# Tuning a minibinder against mussel heat shock protein beta-11

The binder covered a surface made largely of β-strands, with a few adjoining loops, on heat shock protein beta-11 from Mytilus galloprovincialis. The three strands of the 66-residue starting design paired with the target's backbone, and a helix lay against neighbouring side chains.

Target sequence: MMNMSKVELASCNVRKLILEKSTDSEPLNFEPIKEIEINSHDGQLQSEEINLGNVQAQHLRVVIDSAYDHFAAVYRLHVDGTAAH

Starting binder: PSERYEFLDGAVVVARDRDEPIRLTFGLDEPPSRPRVEGPDGEPDESLLDDEDVRAARELARRFLQ

Co-folded model of the target and the binder:
């Protein structure tokens, strides 16, 4: 289990992104923690820094809810935090 | 003290023909793991991680980072 303080990611063509977490041992029963809308930049790579404070989780789910083009990509996902075990 | 974990060291490309969400699930256990990709119906769908699309998206992203 991990206490997350910050999530950093890079993306391309992602419009609406939702971060969700679960404390279950299986990747089930996810709860939303943050929803963001990323600005459009003609296929350019966007960098996002999302401060969570202190969110305990066993699983992190990144939801690409909508996009600006026929495809979207997530590149480099970093999570800052501490191990909780 | 806080630590930085890298869970994805590359592009994950999802093809979208319509307005349906794609979910990438990461286990936060050590060490970093490959994401679990689910389609709109919630079933695992490894085809959403097409290697050719990943390569194309990675090249596109690198070009625009210049």
């Amino acid at each position: 289990m991990m206490n997350m303080s910050k999530v950093e990611l890079a993306s391309c063509n992602v419009r609406k992104l939702i971060l969700e977490k679960s404390t279950d041992s299986e990747p089930l029963n996810f709860e939303p923690i943050k929803e963001i809308e990323i600005n459009s930049h003609d296929g350019q790579l966007q960098s996002e820094e999302i401060n969570l404070g202190n969110v305990q989780a066993q699983h992190l789910r990144v939801v690409i809810d909508s996009a600006y083009d026929h495809f979207a990509a997530v590149y480099r996902l970093h999570v800052d935090g501490t191990a909780a075990h | 003290p806080s630590e930085r974990y890298e869970f994805l060291d590359g592009a994950v490309v999802v093809a979208r023909d319509r307005d349906e969400p794609i979910r990438l699930t990461f286990g936060l256990d050590e060490p970093p793991s490959r994401p679990r990709v689910e389609g709109p119906d919630g079933e695992p769908d490894e085809s959403l991680l097409d290697d050719e699309d990943v390569r194309a998206a990675r090249e596109l992203a690198r070009r625009f980072l210049q």

All structures and effects on binding were computed rather than measured. Each candidate was made from, and compared with, the baseline, meaning the best design up to that point.

## 1. Val12Ser + Phe26Lys

Against the target, Val12Ser + Phe26Lys was predicted to perform on par with the starting design. Ser12 settled against target Tyr75. Lys26 kept the backbone hydrogen bond to target Leu60 but lost the ring's contact with target Leu77, at no evident net cost.

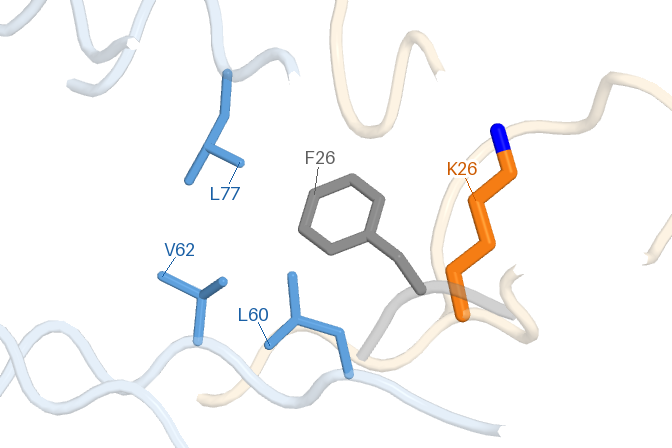
Phe26Lys near target Leu60, Val62 and Leu77, with the old side chain gray, the new one orange and target residues blue. Here and below, any dashes link polar atoms that lie close in one sampled model; the discussion ignores those that don't recur across predictions.

## 2. Gly27Asn

All told, the Gly27Asn variant was predicted to bind more strongly, and it became the baseline. Glycine had only grazed target Gln58 and His59, whereas asparagine hydrogen-bonded to the first and rested on the second. Its amide probably made use of a vacant polar patch.

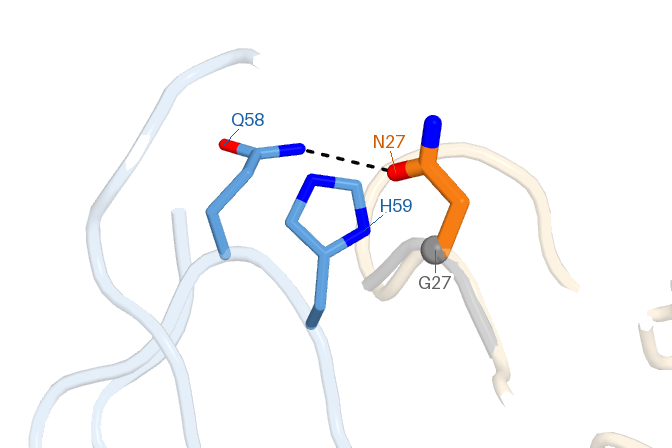
Gly27Asn beside target Gln58 and His59.

## 3. Glu3Arg + Ala57Ile

Under Glu3Arg + Ala57Ile, the modelled interface became weaker. Arg3 preserved the backbone pairing with target Gly81, while Ile57 traded a backbone hydrogen bond to target Tyr75 for packing against target Phe71 and Tyr75. Either the charge reversal or the added bulk could have been responsible.

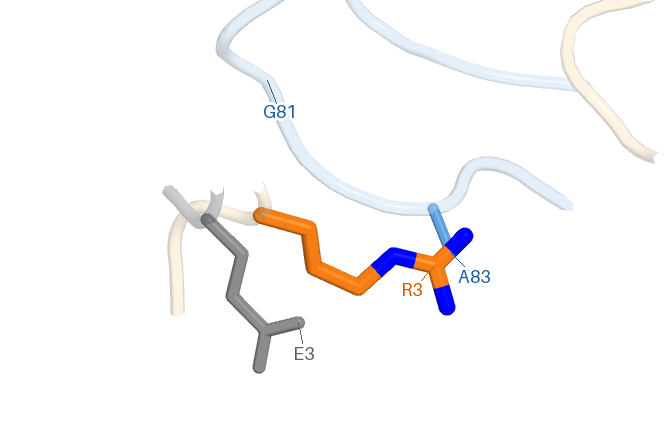
Glu3Arg near target Gly81 and Ala83.

## 4. Asp45Pro

The Asp45Pro variant performed about as well as the baseline in the prediction. Neither residue made lasting contact with the target from this binder loop.

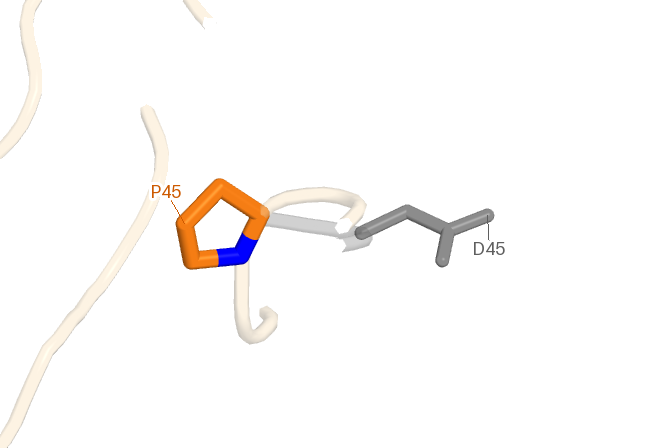
Asp45Pro, with the old binder laid onto the new pose and no target residue close enough to draw.

## 5. Arg16Leu + Leu60Ile

Overall, Arg16Leu + Leu60Ile was expected to bind much as the baseline did. Binder position 16 exchanged target Ser66 and Ala67 for the nonpolar Ile64 and Ala72. Ile60 retained target Cys12 and Leu45 and added Gly43 and Gln44, but the pair was not kept.

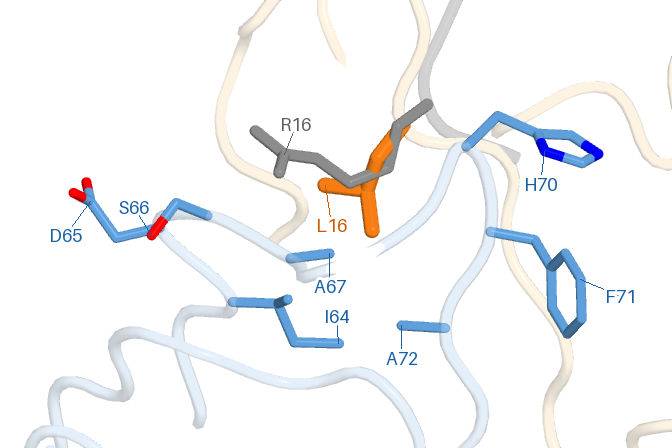
Arg16Leu among target Ile64, Ser66, Ala67 and Ala72.

## 6. Arg16Phe + Leu60Phe

Under Arg16Phe + Leu60Phe, the computed interface became neither stronger nor weaker. Phe16 spread across target Ile64 to Ala67 and Phe71, while binder position 60 shifted from target Cys12 and Leu45 to Gly43 and Gln44. Losses elsewhere, including binder Ala57's hydrogen bond to target Tyr75, may have offset the broader packing.

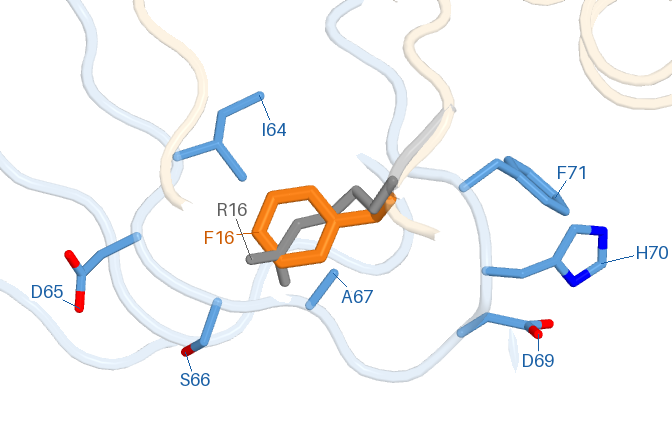
Arg16Phe near target Ile64, Asp65, Ser66, Ala67 and Phe71.

## 7. Thr25Asp + Leu60Arg

Against the target, Thr25Asp + Leu60Arg was predicted to perform worse than the baseline. Asp25 gained a salt bridge to target Arg61, but Arg60 gave up target Cys12 and Leu45 for a hydrogen bond to the target's Gly43 backbone. Placing a charge on that nonpolar patch was a plausible cause, although neither swap was isolated.

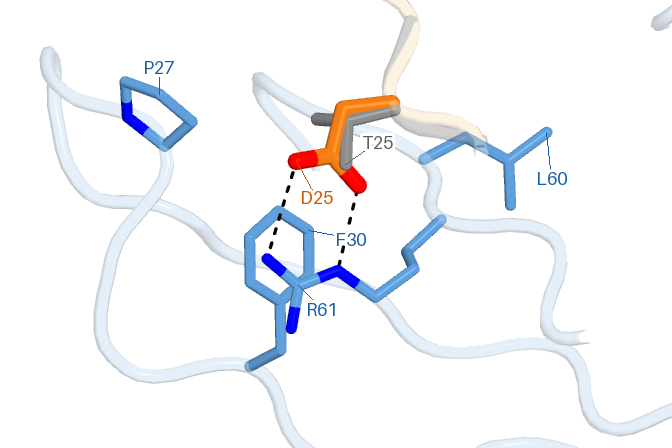
Thr25Asp beside target Phe30 and Arg61.

## 8. Leu60Ile

On balance, the Leu60Ile variant was predicted to bind no differently. Leucine had rested on target Cys12 and Leu45, while isoleucine only brushed target Cys12, Gly43 and Tyr75. This baseline apparently tolerated looser packing there.

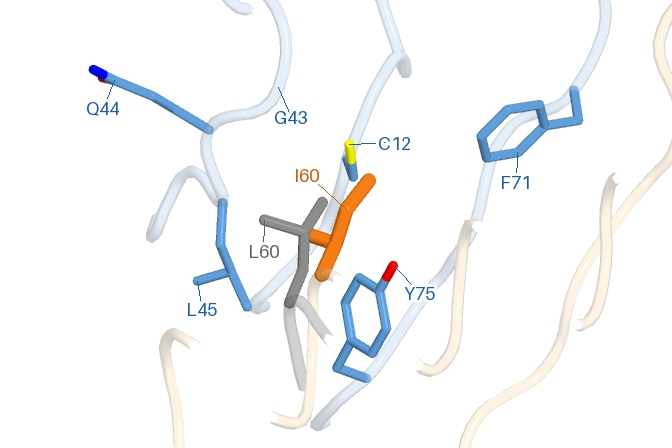
Leu60Ile near target Cys12, Gly43, Leu45 and Tyr75.

## 9. Val13Leu + Arg23Gln

With Val13Leu + Arg23Gln, the predicted interface weakened. Gln23 replaced a like-charge approach to target Arg61 with a hydrogen bond, and binder position 13 remained marginal. These local contacts did not explain the decline, though binder Phe7 also lost its packing against target Leu77.

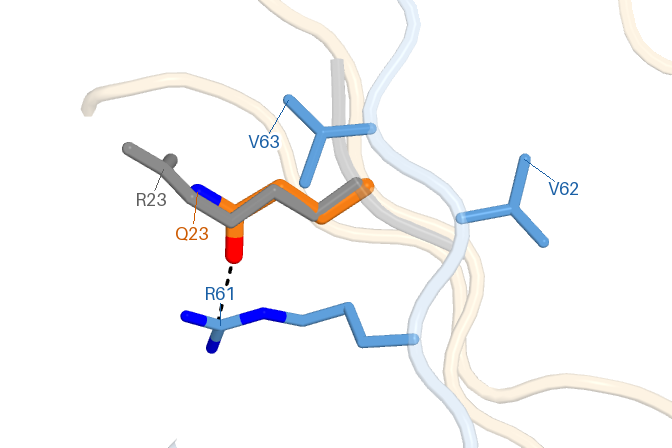
Arg23Gln beside target Arg61, Val62 and Val63.

## 10. Phe7Tyr + Leu8Asp

The Phe7Tyr + Leu8Asp variant outperformed the baseline in the prediction and replaced it. Tyr7 kept its backbone pairing with target Leu77 but lost phenylalanine's side-chain packing. Where Leu8 had lain across target Val74 to Arg76, Asp8 formed a salt bridge to target Arg76 and a hydrogen bond to His78. Charge complementarity may have helped, as may new contacts between the binder's N-terminus and target Met2, Thr82 and Ala83.

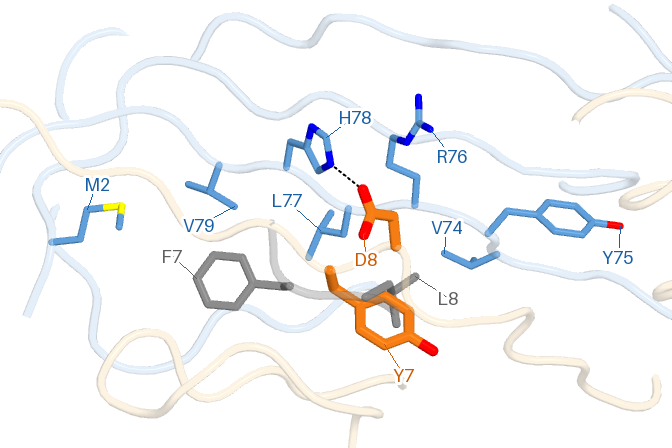
Phe7Tyr + Leu8Asp near target Arg76, Leu77, His78 and Val79.

## 11. Val12Lys + Phe26Ser

All told, Val12Lys + Phe26Ser was predicted to bind far more weakly. Both positions kept their backbone hydrogen bonds, but Ser26 lost the packing against target Val62 and Leu77. Serine may have left a gap that the longer lysine of candidate 1 did not, although Lys12 could also have been to blame.

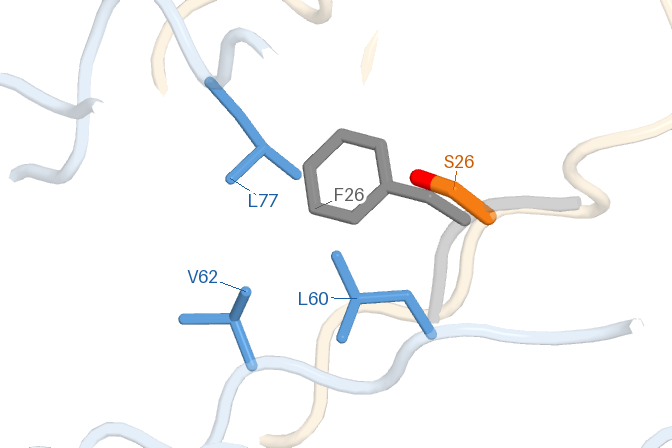
Phe26Ser near target Leu60, Val62 and Leu77.

## 12. Pro1Gly

Under Pro1Gly, the modelled interface was about as strong as before. Glycine maintained the hydrogen bond to target Ala83, which required only the backbone.

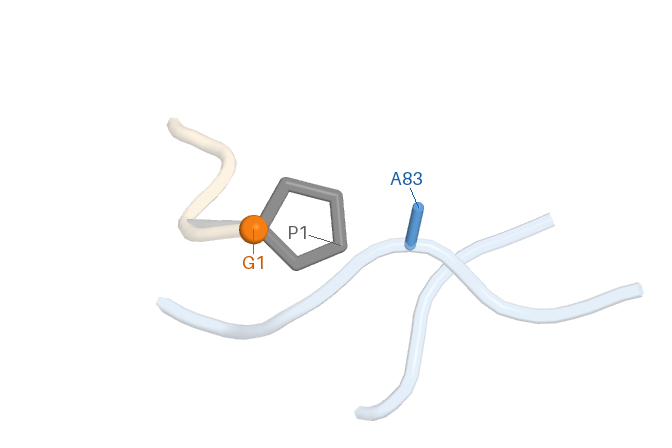
Pro1Gly beside target Ala83.

## 13. Phe26Gln + Leu28Val

Against the target, Phe26Gln + Leu28Val was predicted to perform far worse than the baseline. The binder could not be placed reliably, so its new contacts were unknown. Phe26 had covered target Val62 and Leu77, and Leu28 target Met4, Gln58 and Leu60, suggesting that a largely hydrophobic anchor had been disrupted.

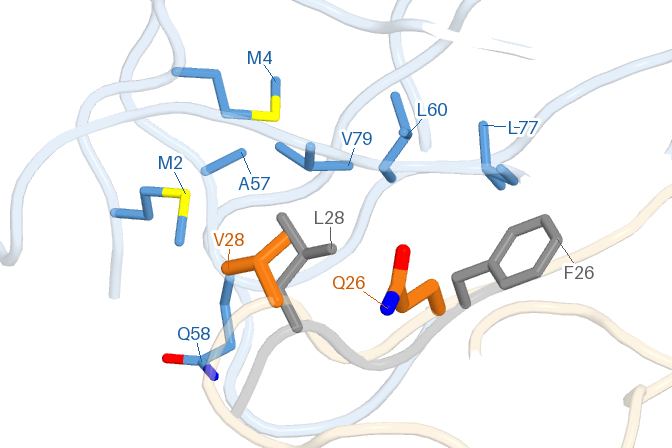
Phe26Gln + Leu28Val with target Met4, Gln58, Leu60 and Leu77.

## 14. Asp8Asn + Asp29Glu

Taken together, Asp8Asn + Asp29Glu was expected to bind more weakly. Neutral Asn8 lost the salt bridge to target Arg76 and the hydrogen bond to target His78, while Glu29 lost the bond to the target's Met1 backbone. The result fitted a role for the charge of Asp8 without isolating it.

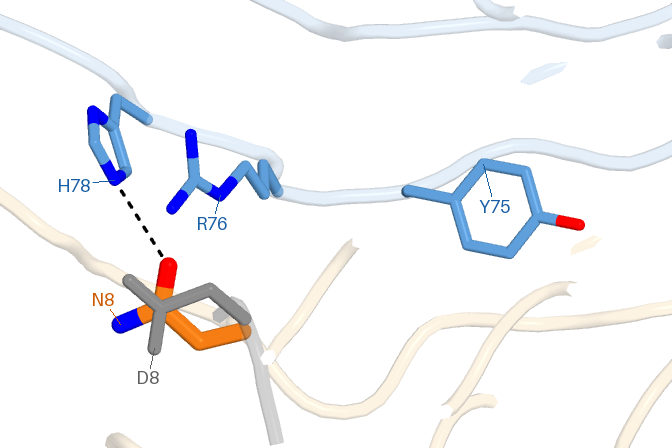
Asp8Asn near target Tyr75, Arg76 and His78.

## 15. Arg4Met + Ala57Asn

Under Arg4Met + Ala57Asn, the computed interface became weaker. Met4 touched target His78 but could not replace arginine's salt bridge to target Asp80. Asn57 lost alanine's contact with target Phe71 and its backbone hydrogen bond to target Tyr75, so either swap might have mattered.

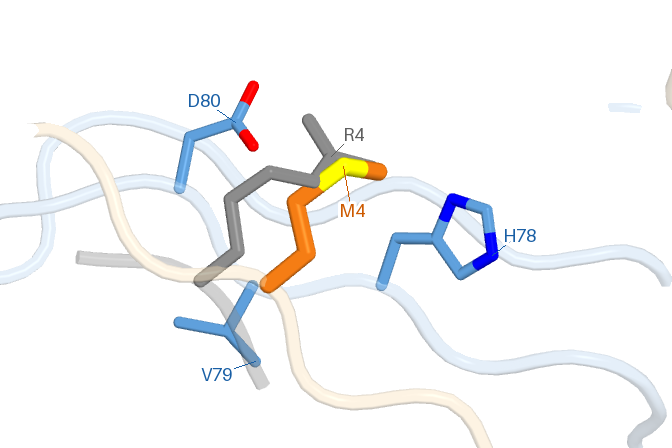
Arg4Met beside target His78, Val79 and Asp80.

## 16. Arg16Leu + Leu60Ile

Against the target, Arg16Leu + Leu60Ile was predicted to perform better, and it became the baseline. Leu16 relinquished arginine's hydrogen bond to target Asp69 but packed against target Ile64 and Ala67, keeping the backbone pairing with target His70. Ile60 engaged target Cys12, Gly43, Leu45 and Tyr75.

The same pair had been neutral in candidate 5. Binder Leu60 had been well seated then but made only glancing contact by now, which perhaps left more to gain.

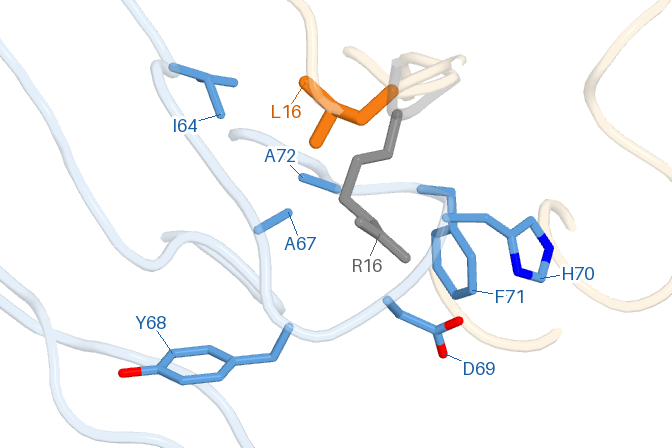
Arg16Leu among target Ile64, Ala67, Asp69 and His70.

## 17. Ser47Asp + Phe64Tyr

All told, Ser47Asp + Phe64Tyr was predicted to bind about as strongly as the baseline. Binder position 47 had no persistent target contact, and Tyr64 lay against target Gln44 and Leu45 as phenylalanine had.

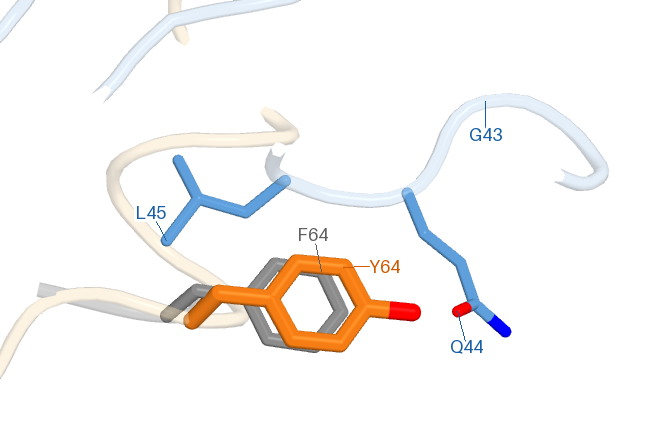
Phe64Tyr beside target Gly43, Gln44 and Leu45.

## 18. Pro40Ala + Phe64Tyr

Under Pro40Ala + Phe64Tyr, the modelled interface became neither stronger nor weaker. Binder position 40 stayed outside the interface, and Tyr64 again preserved the ring's contacts, its hydroxyl bringing no evident benefit.

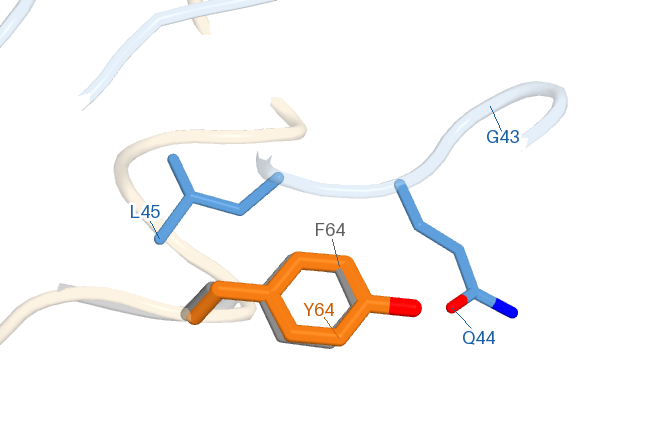
Phe64Tyr near target Gly43, Gln44 and Leu45.

## 19. Leu16Tyr

The Leu16Tyr variant was predicted to perform worse than the baseline. Tyrosine retained leucine's contacts and added hydrogen bonds to the backbone of target Asp65 and Ser66, while binder Asp53 lost its packing against target His70. The contacts did not clearly explain the result, though the larger ring may have been harder to accommodate.

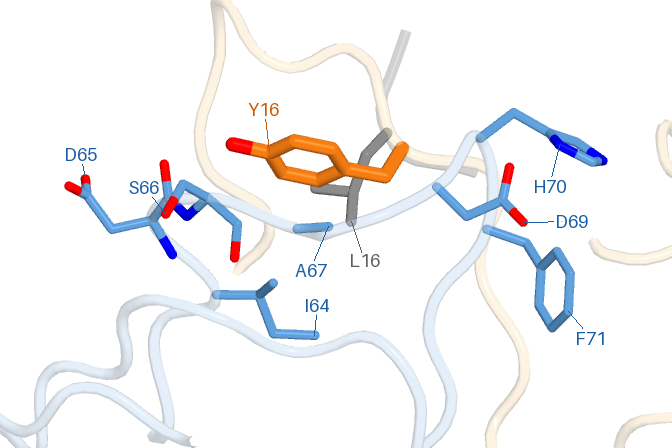
Leu16Tyr among target Ile64, Asp65, Ser66, Ala67 and His70.

## What the target favored in a binder

The best design was candidate 16, which carried Phe7Tyr + Leu8Asp + Arg16Leu + Gly27Asn + Leu60Ile. Its interface was modelled with confidence and predicted to be far better than that of the start.

Final binder: PSERYEYDDGAVVVALDRDEPIRLTFNLDEPPSRPRVEGPDGEPDESLLDDEDVRAAREIARRFLQ

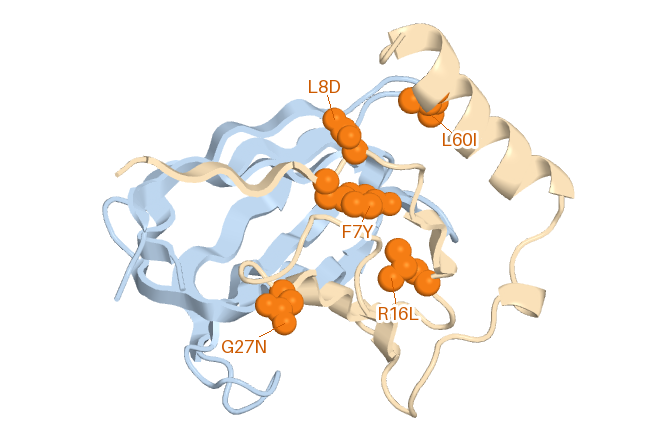
The final complex, with the target pale blue, the binder pale orange and side chains that differ from the start as orange spheres.

The predictions favored binder strands paired with the target's backbone along Gln58 to Ile64, His70 to Val74 and Leu77 to Ala83. On that framework, binder Phe26 and Leu28 appeared to supply a hydrophobic anchor, and asparagine between them was the only swap to help on its own. Opposite charges seemed useful, with binder Asp8 facing target Arg76 and binder Arg4 facing target Asp80, although only the latter salt bridge persisted in the final model. Aliphatic side chains at binder positions 16 and 60 helped as a pair, and only on the later baseline. The binder helix was best served by a small Ala57 and accepted phenylalanine or tyrosine at 64.

The predictions disfavored tyrosine at binder position 16, despite its extra hydrogen bonds. The largest losses came with Val12Lys + Phe26Ser and Phe26Gln + Leu28Val. Other paired swaps argued tentatively against enlarging binder position 57, placing arginine at 60, or removing the charge at 4, 8 or 23. Changes at binder loop positions 1, 40, 45 and 47 offered no predicted advantage.